User: How does a nanobody grip a surface of short strands and loops, where greasy side chains sit among glycines and polar groups? The target is serine acetyltransferase from Bacillota, possibly a single domain.

Target: MATMIWSLNIALHSCDISPEAIIGKGFKIYHSVGIVIGNVRIGENLKIFQNVTIGSAVNNREKMIGDNVCLFSGCCVLNKIGDNVVVGANSVVLDEFPSNVTIAGIPAKIIKTKKAKLLNKAHIKKMGSLQQGM

Starting nanobody: QVQLQESGGGLVQAGGSLRLSCAASGNIFRINVMGWYRQAPGKERELVAGINPNGASNYADSVKGRFTISRDNAKNTVYLQMNSLKPEDTAVYYCAVIAFVSRRNLRIYRYWGQGTQVTVSS

Predicted structure:
Amino acid sequence: MATMIWSLNIALHSCDISPEAIIGKGFKIYHSVGIVIGNVRIGENLKIFQNVTIGSAVNNREKMIGDNVCLFSGCCVLNKIGDNVVVGANSVVLDEFPSNVTIAGIPAKIIKTKKAKLLNKAHIKKMGSLQQGM
Amino acid sequence: QVQLQESGGGLVQAGGSLRLSCAASGNIFRINVMGWYRQAPGKERELVAGINPNGASNYADSVKGRFTISRDNAKNTVYLQMNSLKPEDTAVYYCAVIAFVSRRNLRIYRYWGQGTQVTVSS
Repeated sequence: MATMIWSLNIALHSCDISPEAIIGKGFKIYHSVGIVIGNVRIGENLKIFQNVTIGSAVNNREKMIGDNVCLFSGCCVLNKIGDNVVVGANSVVLDEFPSNVTIAGIPAKIIKTKKAKLLNKAHIKKMGSLQQGM
Repeated sequence: QVQLQESGGGLVQAGGSLRLSCAASGNIFRINVMGWYRQAPGKERELVAGINPNGASNYADSVKGRFTISRDNAKNTVYLQMNSLKPEDTAVYYCAVIAFVSRRNLRIYRYWGQGTQVTVSS
């Protein structure tokens, strides 16, 4: 509720969020310029960067974006994605994707699958690189 | 709704160039992604090039260095400059657009053009 009001105050200059959007707690906007969020349902702890577009090509009454999702700058999410998904910069998500993946490209494809908390060093290193380079 | 007007296809000799255009018009709030797909006989439709509002673009490996996508946001038009054309570039080329149709209850639609034939003779 408070997060939604904060986002709407920013919308005068930087983002356009549907008043019908349902966004869980912990929503963080790192750079609010050019953000567009349609009439969608989103889980908790969404993190988004500038120029991110979220919407559905299909009527959606269920959660379209899961929990703990990170949407890097310029990406466009037009279909369902699960929990713990990272969407790379400038990517276009046209297909549905499961939880625990990193996806990128135009159109987006899975480029990495995350495993449970027993992560090896290489996996952790790649996650760090996505934060830096995406 | 959104209407797409494609132009620029045709017959060209190998090594030649063509420029495709696609203008989107209609009841549009915002166009997010524009691009081109192609479909050769007996093959699946494949992405050729896409471009987002920031000008970031992506290309199929088979066309990198030869094709250039660009957009004119004021005209809602996408262009595909195709250079050094090869017979294997022969296909129907389809304009693809992702558009926002309503500001109040934001709706996102994906639109396809009718396609334009590109034929590259040897």

Expert: It has to cover nonpolar patches while giving buried polar groups hydrogen-bond partners. Every structure and binding outcome here is computed rather than measured. Numbering runs sequentially along each chain, not by an antibody scheme. Edits are always to the binder, and each variant is built on and compared with the reference, the best design so far.

User: How do I to L at position 31 and N to Y at 58 rate together?

Expert: Very harmful, most likely. In the reference, I31 in CDR1 has no steady contact, while N58 in CDR2 rests against target I106. The variant has no reliable pose, and the two effects cannot be separated.

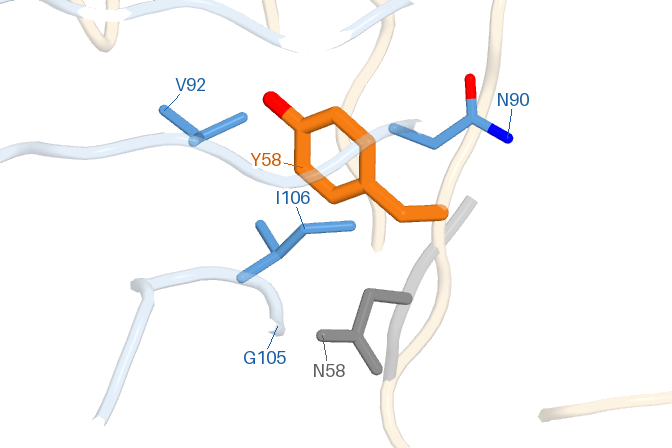
N to Y at 58 near target N90, V92, G105 and I106, with the old side chain gray, the new orange and target residues blue. These views use one predicted model apiece and draw its polar contacts as dashes; the text goes by what most predictions agree on, which may be fewer bonds.

User: What does I to L at position 108 do to complex formation?

Expert: It is predicted to be disfavoured. This CDR3 residue trades packing against target L78 for target G55. Both side chains are equally large, so branching probably matters.

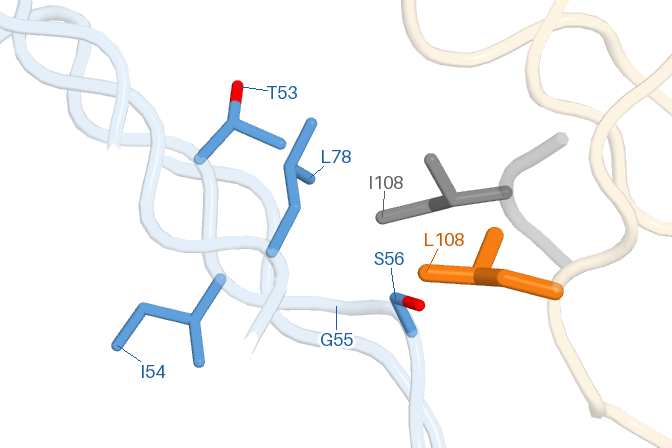
I to L at 108 near target G55 and L78.

User: Would N to P at position 52 make the binder better?

Expert: Probably not; it looks far worse. N52 in CDR2 hydrogen-bonds to target N90, and the variant cannot be placed confidently. Proline offers no such bond and may distort the loop.

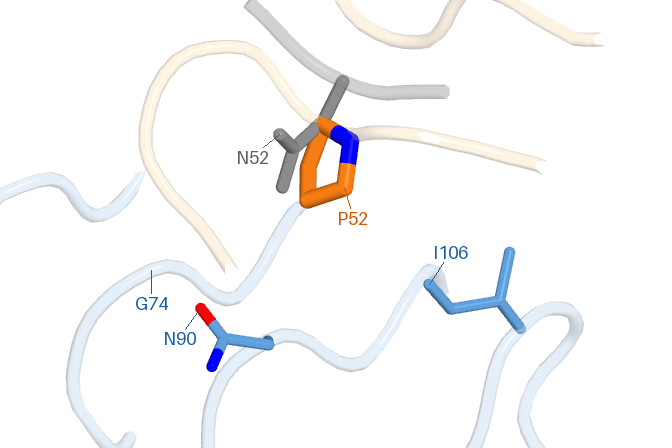
N to P at 52 near target G74, N90 and I106.

User: Is binding lost or gained with L to T at position 106?

Expert: Predicted binding declines. The binder's L106 in CDR3 lies against target V36 and G38. With threonine the pose is uncertain, perhaps because a smaller, more polar group covers that patch poorly.

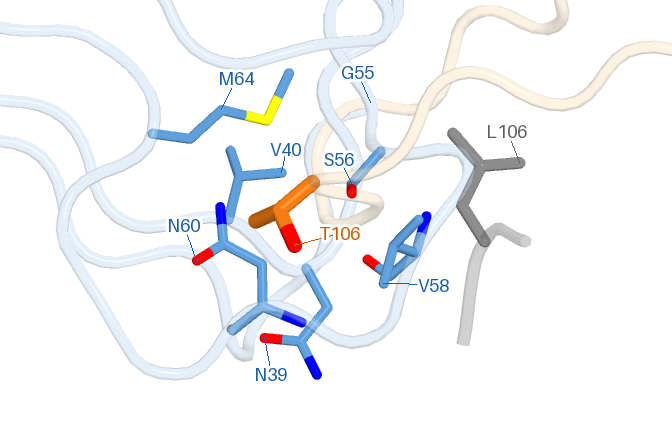
L to T at 106, overlaid on the earlier pose, near target N39, G55 and S56.

User: Does G to R at position 50 improve recognition?

Expert: No, predicted recognition worsens sharply. G50 in CDR2 only grazes target I106, and arginine yields no dependable pose. A long, charged chain may be a poor neighbour for that hydrocarbon.

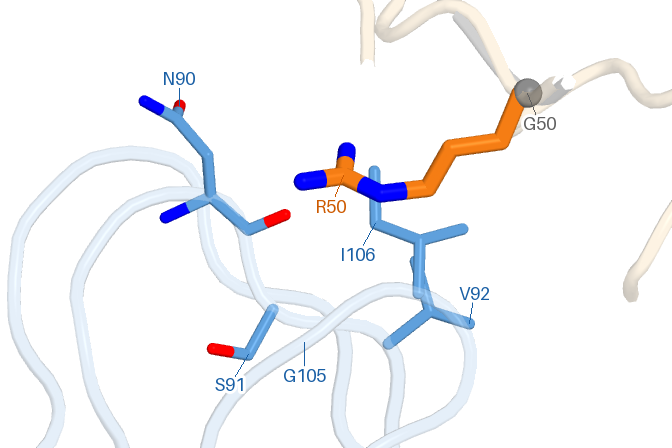
G to R at 50, overlaid on the earlier pose, near target V92 and I106.

User: What is expected from N to I at position 32 with N to K at 52?

Expert: Likely improved binding, and this becomes the reference. In CDR1, N32 touches target C76, whereas I32 has no steady partner. K52 replaces the bond to target N90 with one to the target's G74 backbone, and lies along its V92 and I106. Lysine's greasy stem and polar tip plausibly suit that mixture, but the pose shifts and neither edit is isolated.

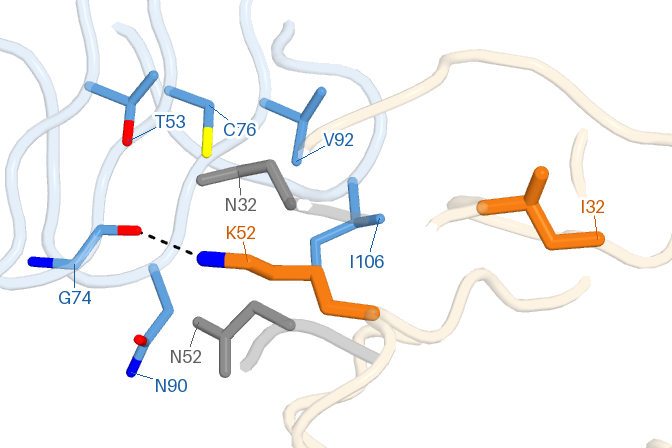
N to I at 32 and N to K at 52 near target G74, C76, V92 and I106.

User: How does I to L at position 108 rate on this reference?

Expert: Very harmful, most likely. I108 now meets target L78, N79 and L94, while leucine leaves no convincing pose. Shape again seems to matter beyond greasiness.

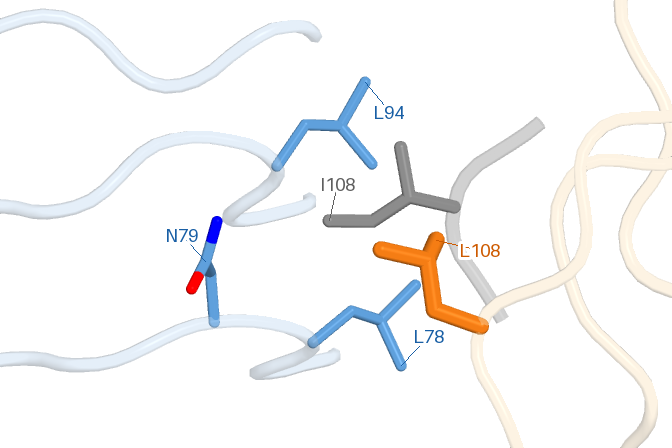
I to L at 108 near target L78, N79 and L94.

User: How does F to Y at position 29 affect complex formation?

Expert: It is predicted to be favoured, so Y29 is kept. Neither ring at this CDR1 position touches the target steadily, leaving no direct explanation. The pose shifts, and some contacts go while binder I32, N54 and F100 gain target C76, N90 and T53, respectively.

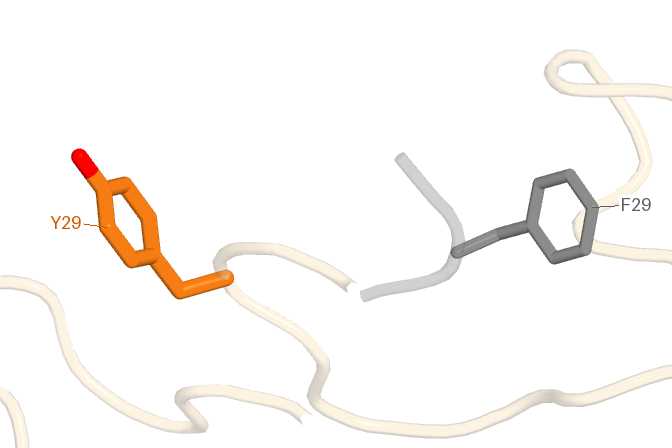
F to Y at 29, with the old binder overlaid on the new pose and no target residue close enough to draw.

User: Would N to Y at position 58 alone make the binder better?

Expert: Probably not; it looks worse. Tyrosine keeps the contact with target I106 and adds target P107. Other contacts appear too, though binder I98 loses target L94. Extra contacts need not mean a better fit.

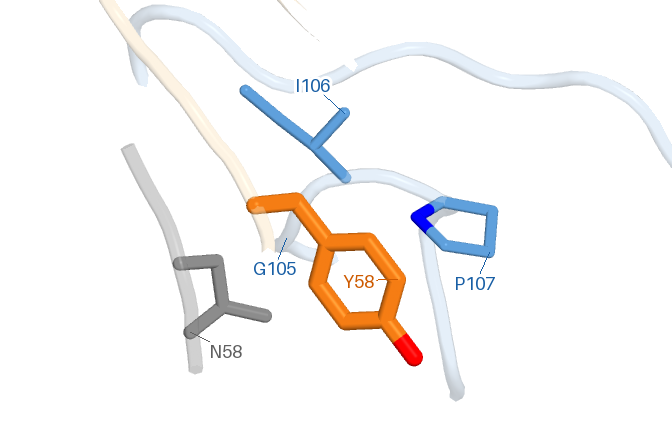
N to Y at 58 near target G105, I106 and P107.

User: Is binding lost or gained with R to L at position 103?

Expert: Predicted binding declines steeply. R103 in CDR3 forms a salt bridge with target D16, whereas leucine finds no steady partner. Losing that charge pair is the likely cost.

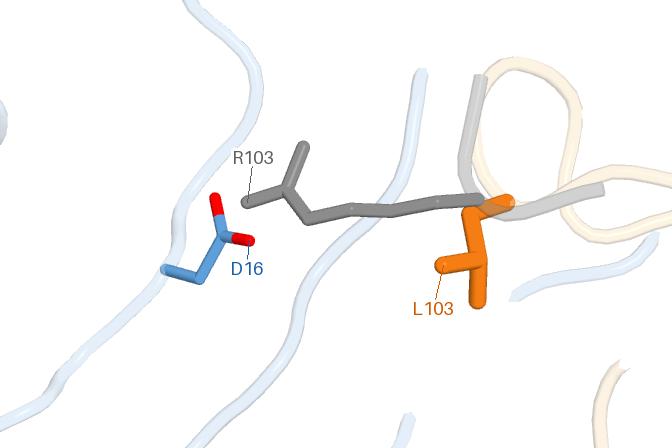
R to L at 103 near target D16.

User: Does N to I at position 58 improve recognition?

Expert: No, modelled recognition worsens greatly. Both residues sit against target I106, so the contacts do not explain it. Asparagine's compact, polar amide may supply something that isoleucine and tyrosine cannot.

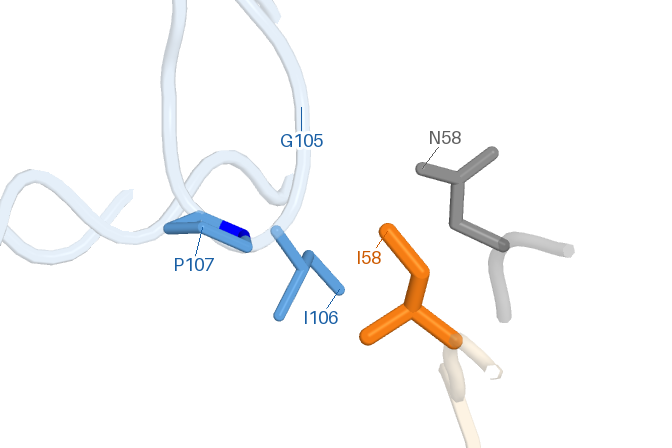
N to I at 58 near target G105, I106 and P107.

User: What is expected from I to L at position 32 with R to N at 103?

Expert: Likely impaired binding. Residue 32 moves from target C76 and V92 to target T53 and L78, and the salt bridge to target D16 disappears. That fits the earlier loss of R103, although either edit could contribute.

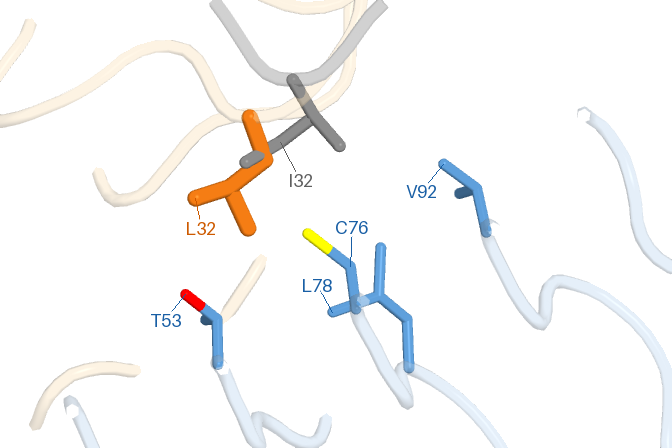
I to L at 32 near target T53, C76, L78 and V92.

User: How do V to L at position 33 and R to K at 110 rate?

Expert: Neutral, most likely, so the reference stays. Residue 33 in CDR1 meets target I106 either way. Residue 110 in CDR3 gives up a glancing touch on target L94, and framework L47 loses target P107. Both edits conserve side-chain character, which may explain the tolerance.

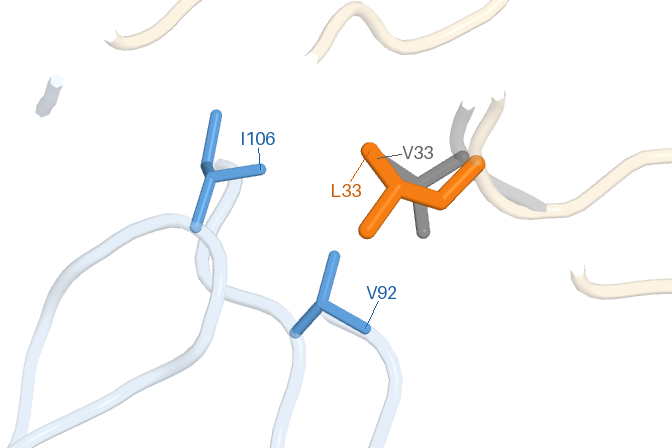
V to L at 33 near target V92 and I106.

User: What do R to E at position 30 and N to D at 54 do to complex formation?

Expert: It is predicted to be disfavoured. R30 in CDR1 brushes target V36 and T53, and N54 in CDR2 hydrogen-bonds to target N90; neither replacement holds a contact. The binder's R103 also loses target D16. Added negative charge may be unwelcome, but the edits are not separated.

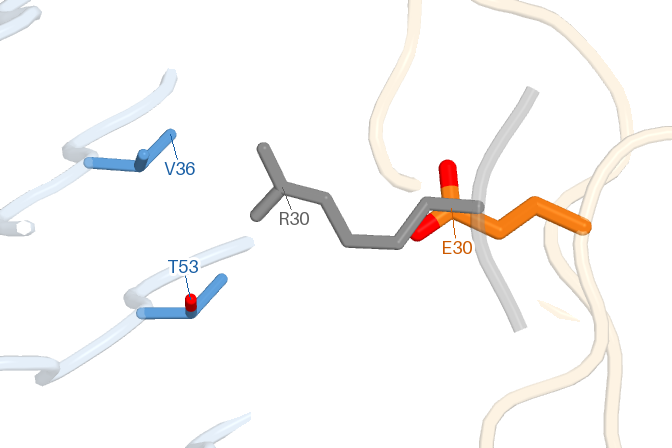
R to E at 30 near target V36 and T53.

User: Would R to H at position 30 make the binder better?

Expert: Probably not; it looks worse. The light contact with target V36 and T53 disappears. Histidine, like glutamate, lacks arginine's reach and dependable positive charge, either of which may matter.

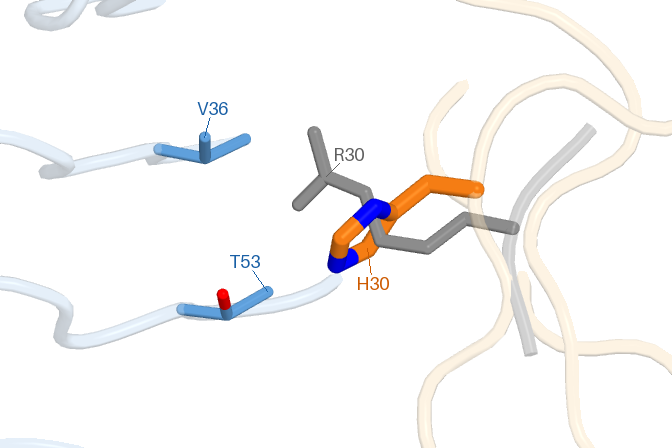
R to H at 30 near target V36 and T53.

User: Is binding lost or gained with N to Y at position 54 plus A to H at 56?

Expert: Predicted binding declines. In CDR2, Y54 drops the hydrogen bond to target N90, while H56 keeps alanine's packing there and adds its own bond. That exchange apparently does not compensate, though either larger side chain could be responsible.

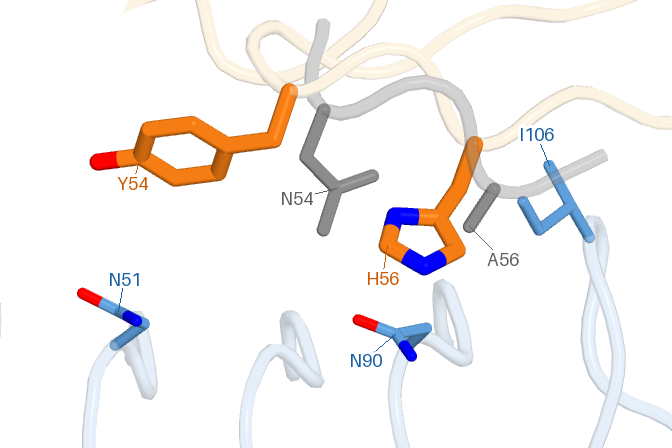
N to Y at 54 and A to H at 56 near target N51, N90 and I106.

User: Does G to I at position 50 improve recognition?

Expert: Yes, predicted recognition improves greatly, and the edit is kept. Isoleucine presses against target I106, which glycine scarcely reaches. Given arginine's result, this space seems to suit nonpolar bulk. Binder R30, I32 and I98 gain packing on target V36, T53 and L78, respectively, while K52 releases target I106, and N54 and A56 leave target N90.

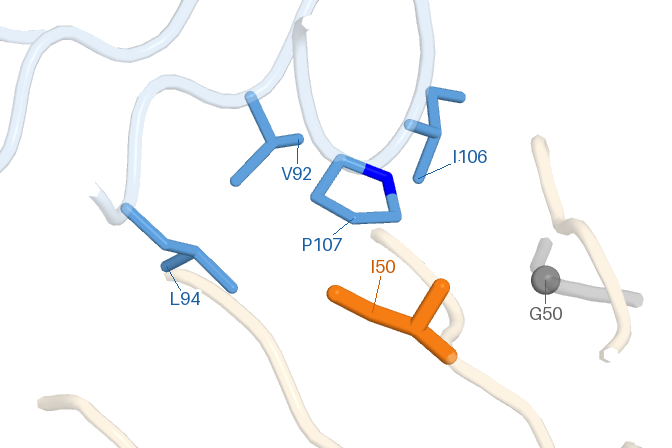
G to I at 50 near target V92, L94, I106 and P107.

User: Which design is best overall?

Expert: That last variant, predicted to be far better than the start. It carries F to Y at 29, N to I at 32, G to I at 50 and N to K at 52.

Final sequence: QVQLQESGGGLVQAGGSLRLSCAASGNIYRIIVMGWYRQAPGKERELVAIIKPNGASNYADSVKGRFTISRDNAKNTVYLQMNSLKPEDTAVYYCAVIAFVSRRNLRIYRYWGQGTQVTVSS

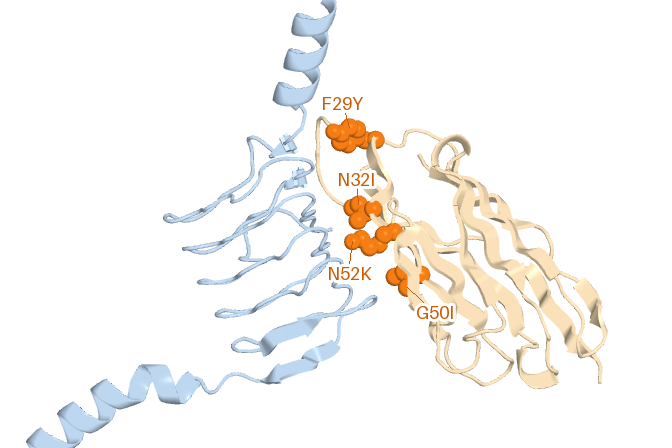
The final complex, with the target pale blue, the binder pale orange and side chains that differ from the start as orange spheres.

User: What does this target want from a binder?

Expert: The predictions favor closely fitted nonpolar packing supported by specific polar contacts. In the confidently modelled final interface, I50 meets target I106, I32 covers target T53, C76 and L78, and F100 lies on target V36, T53 and G55. The binder's L106 and I108 add packing, plus backbone hydrogen bonds with target N39 and S56, respectively.

Among polar residues, they favor R103 pairing with target D16, which Y29 now also hydrogen-bonds, a long K52 reaching the target backbone at G74 and N90, and a compact N58 bonding to the backbone of target I106.

They argue against arginine at binder position 50, proline at 52, tyrosine or isoleucine at 58, threonine at 106, leucine at 108, and giving up R30 or R103.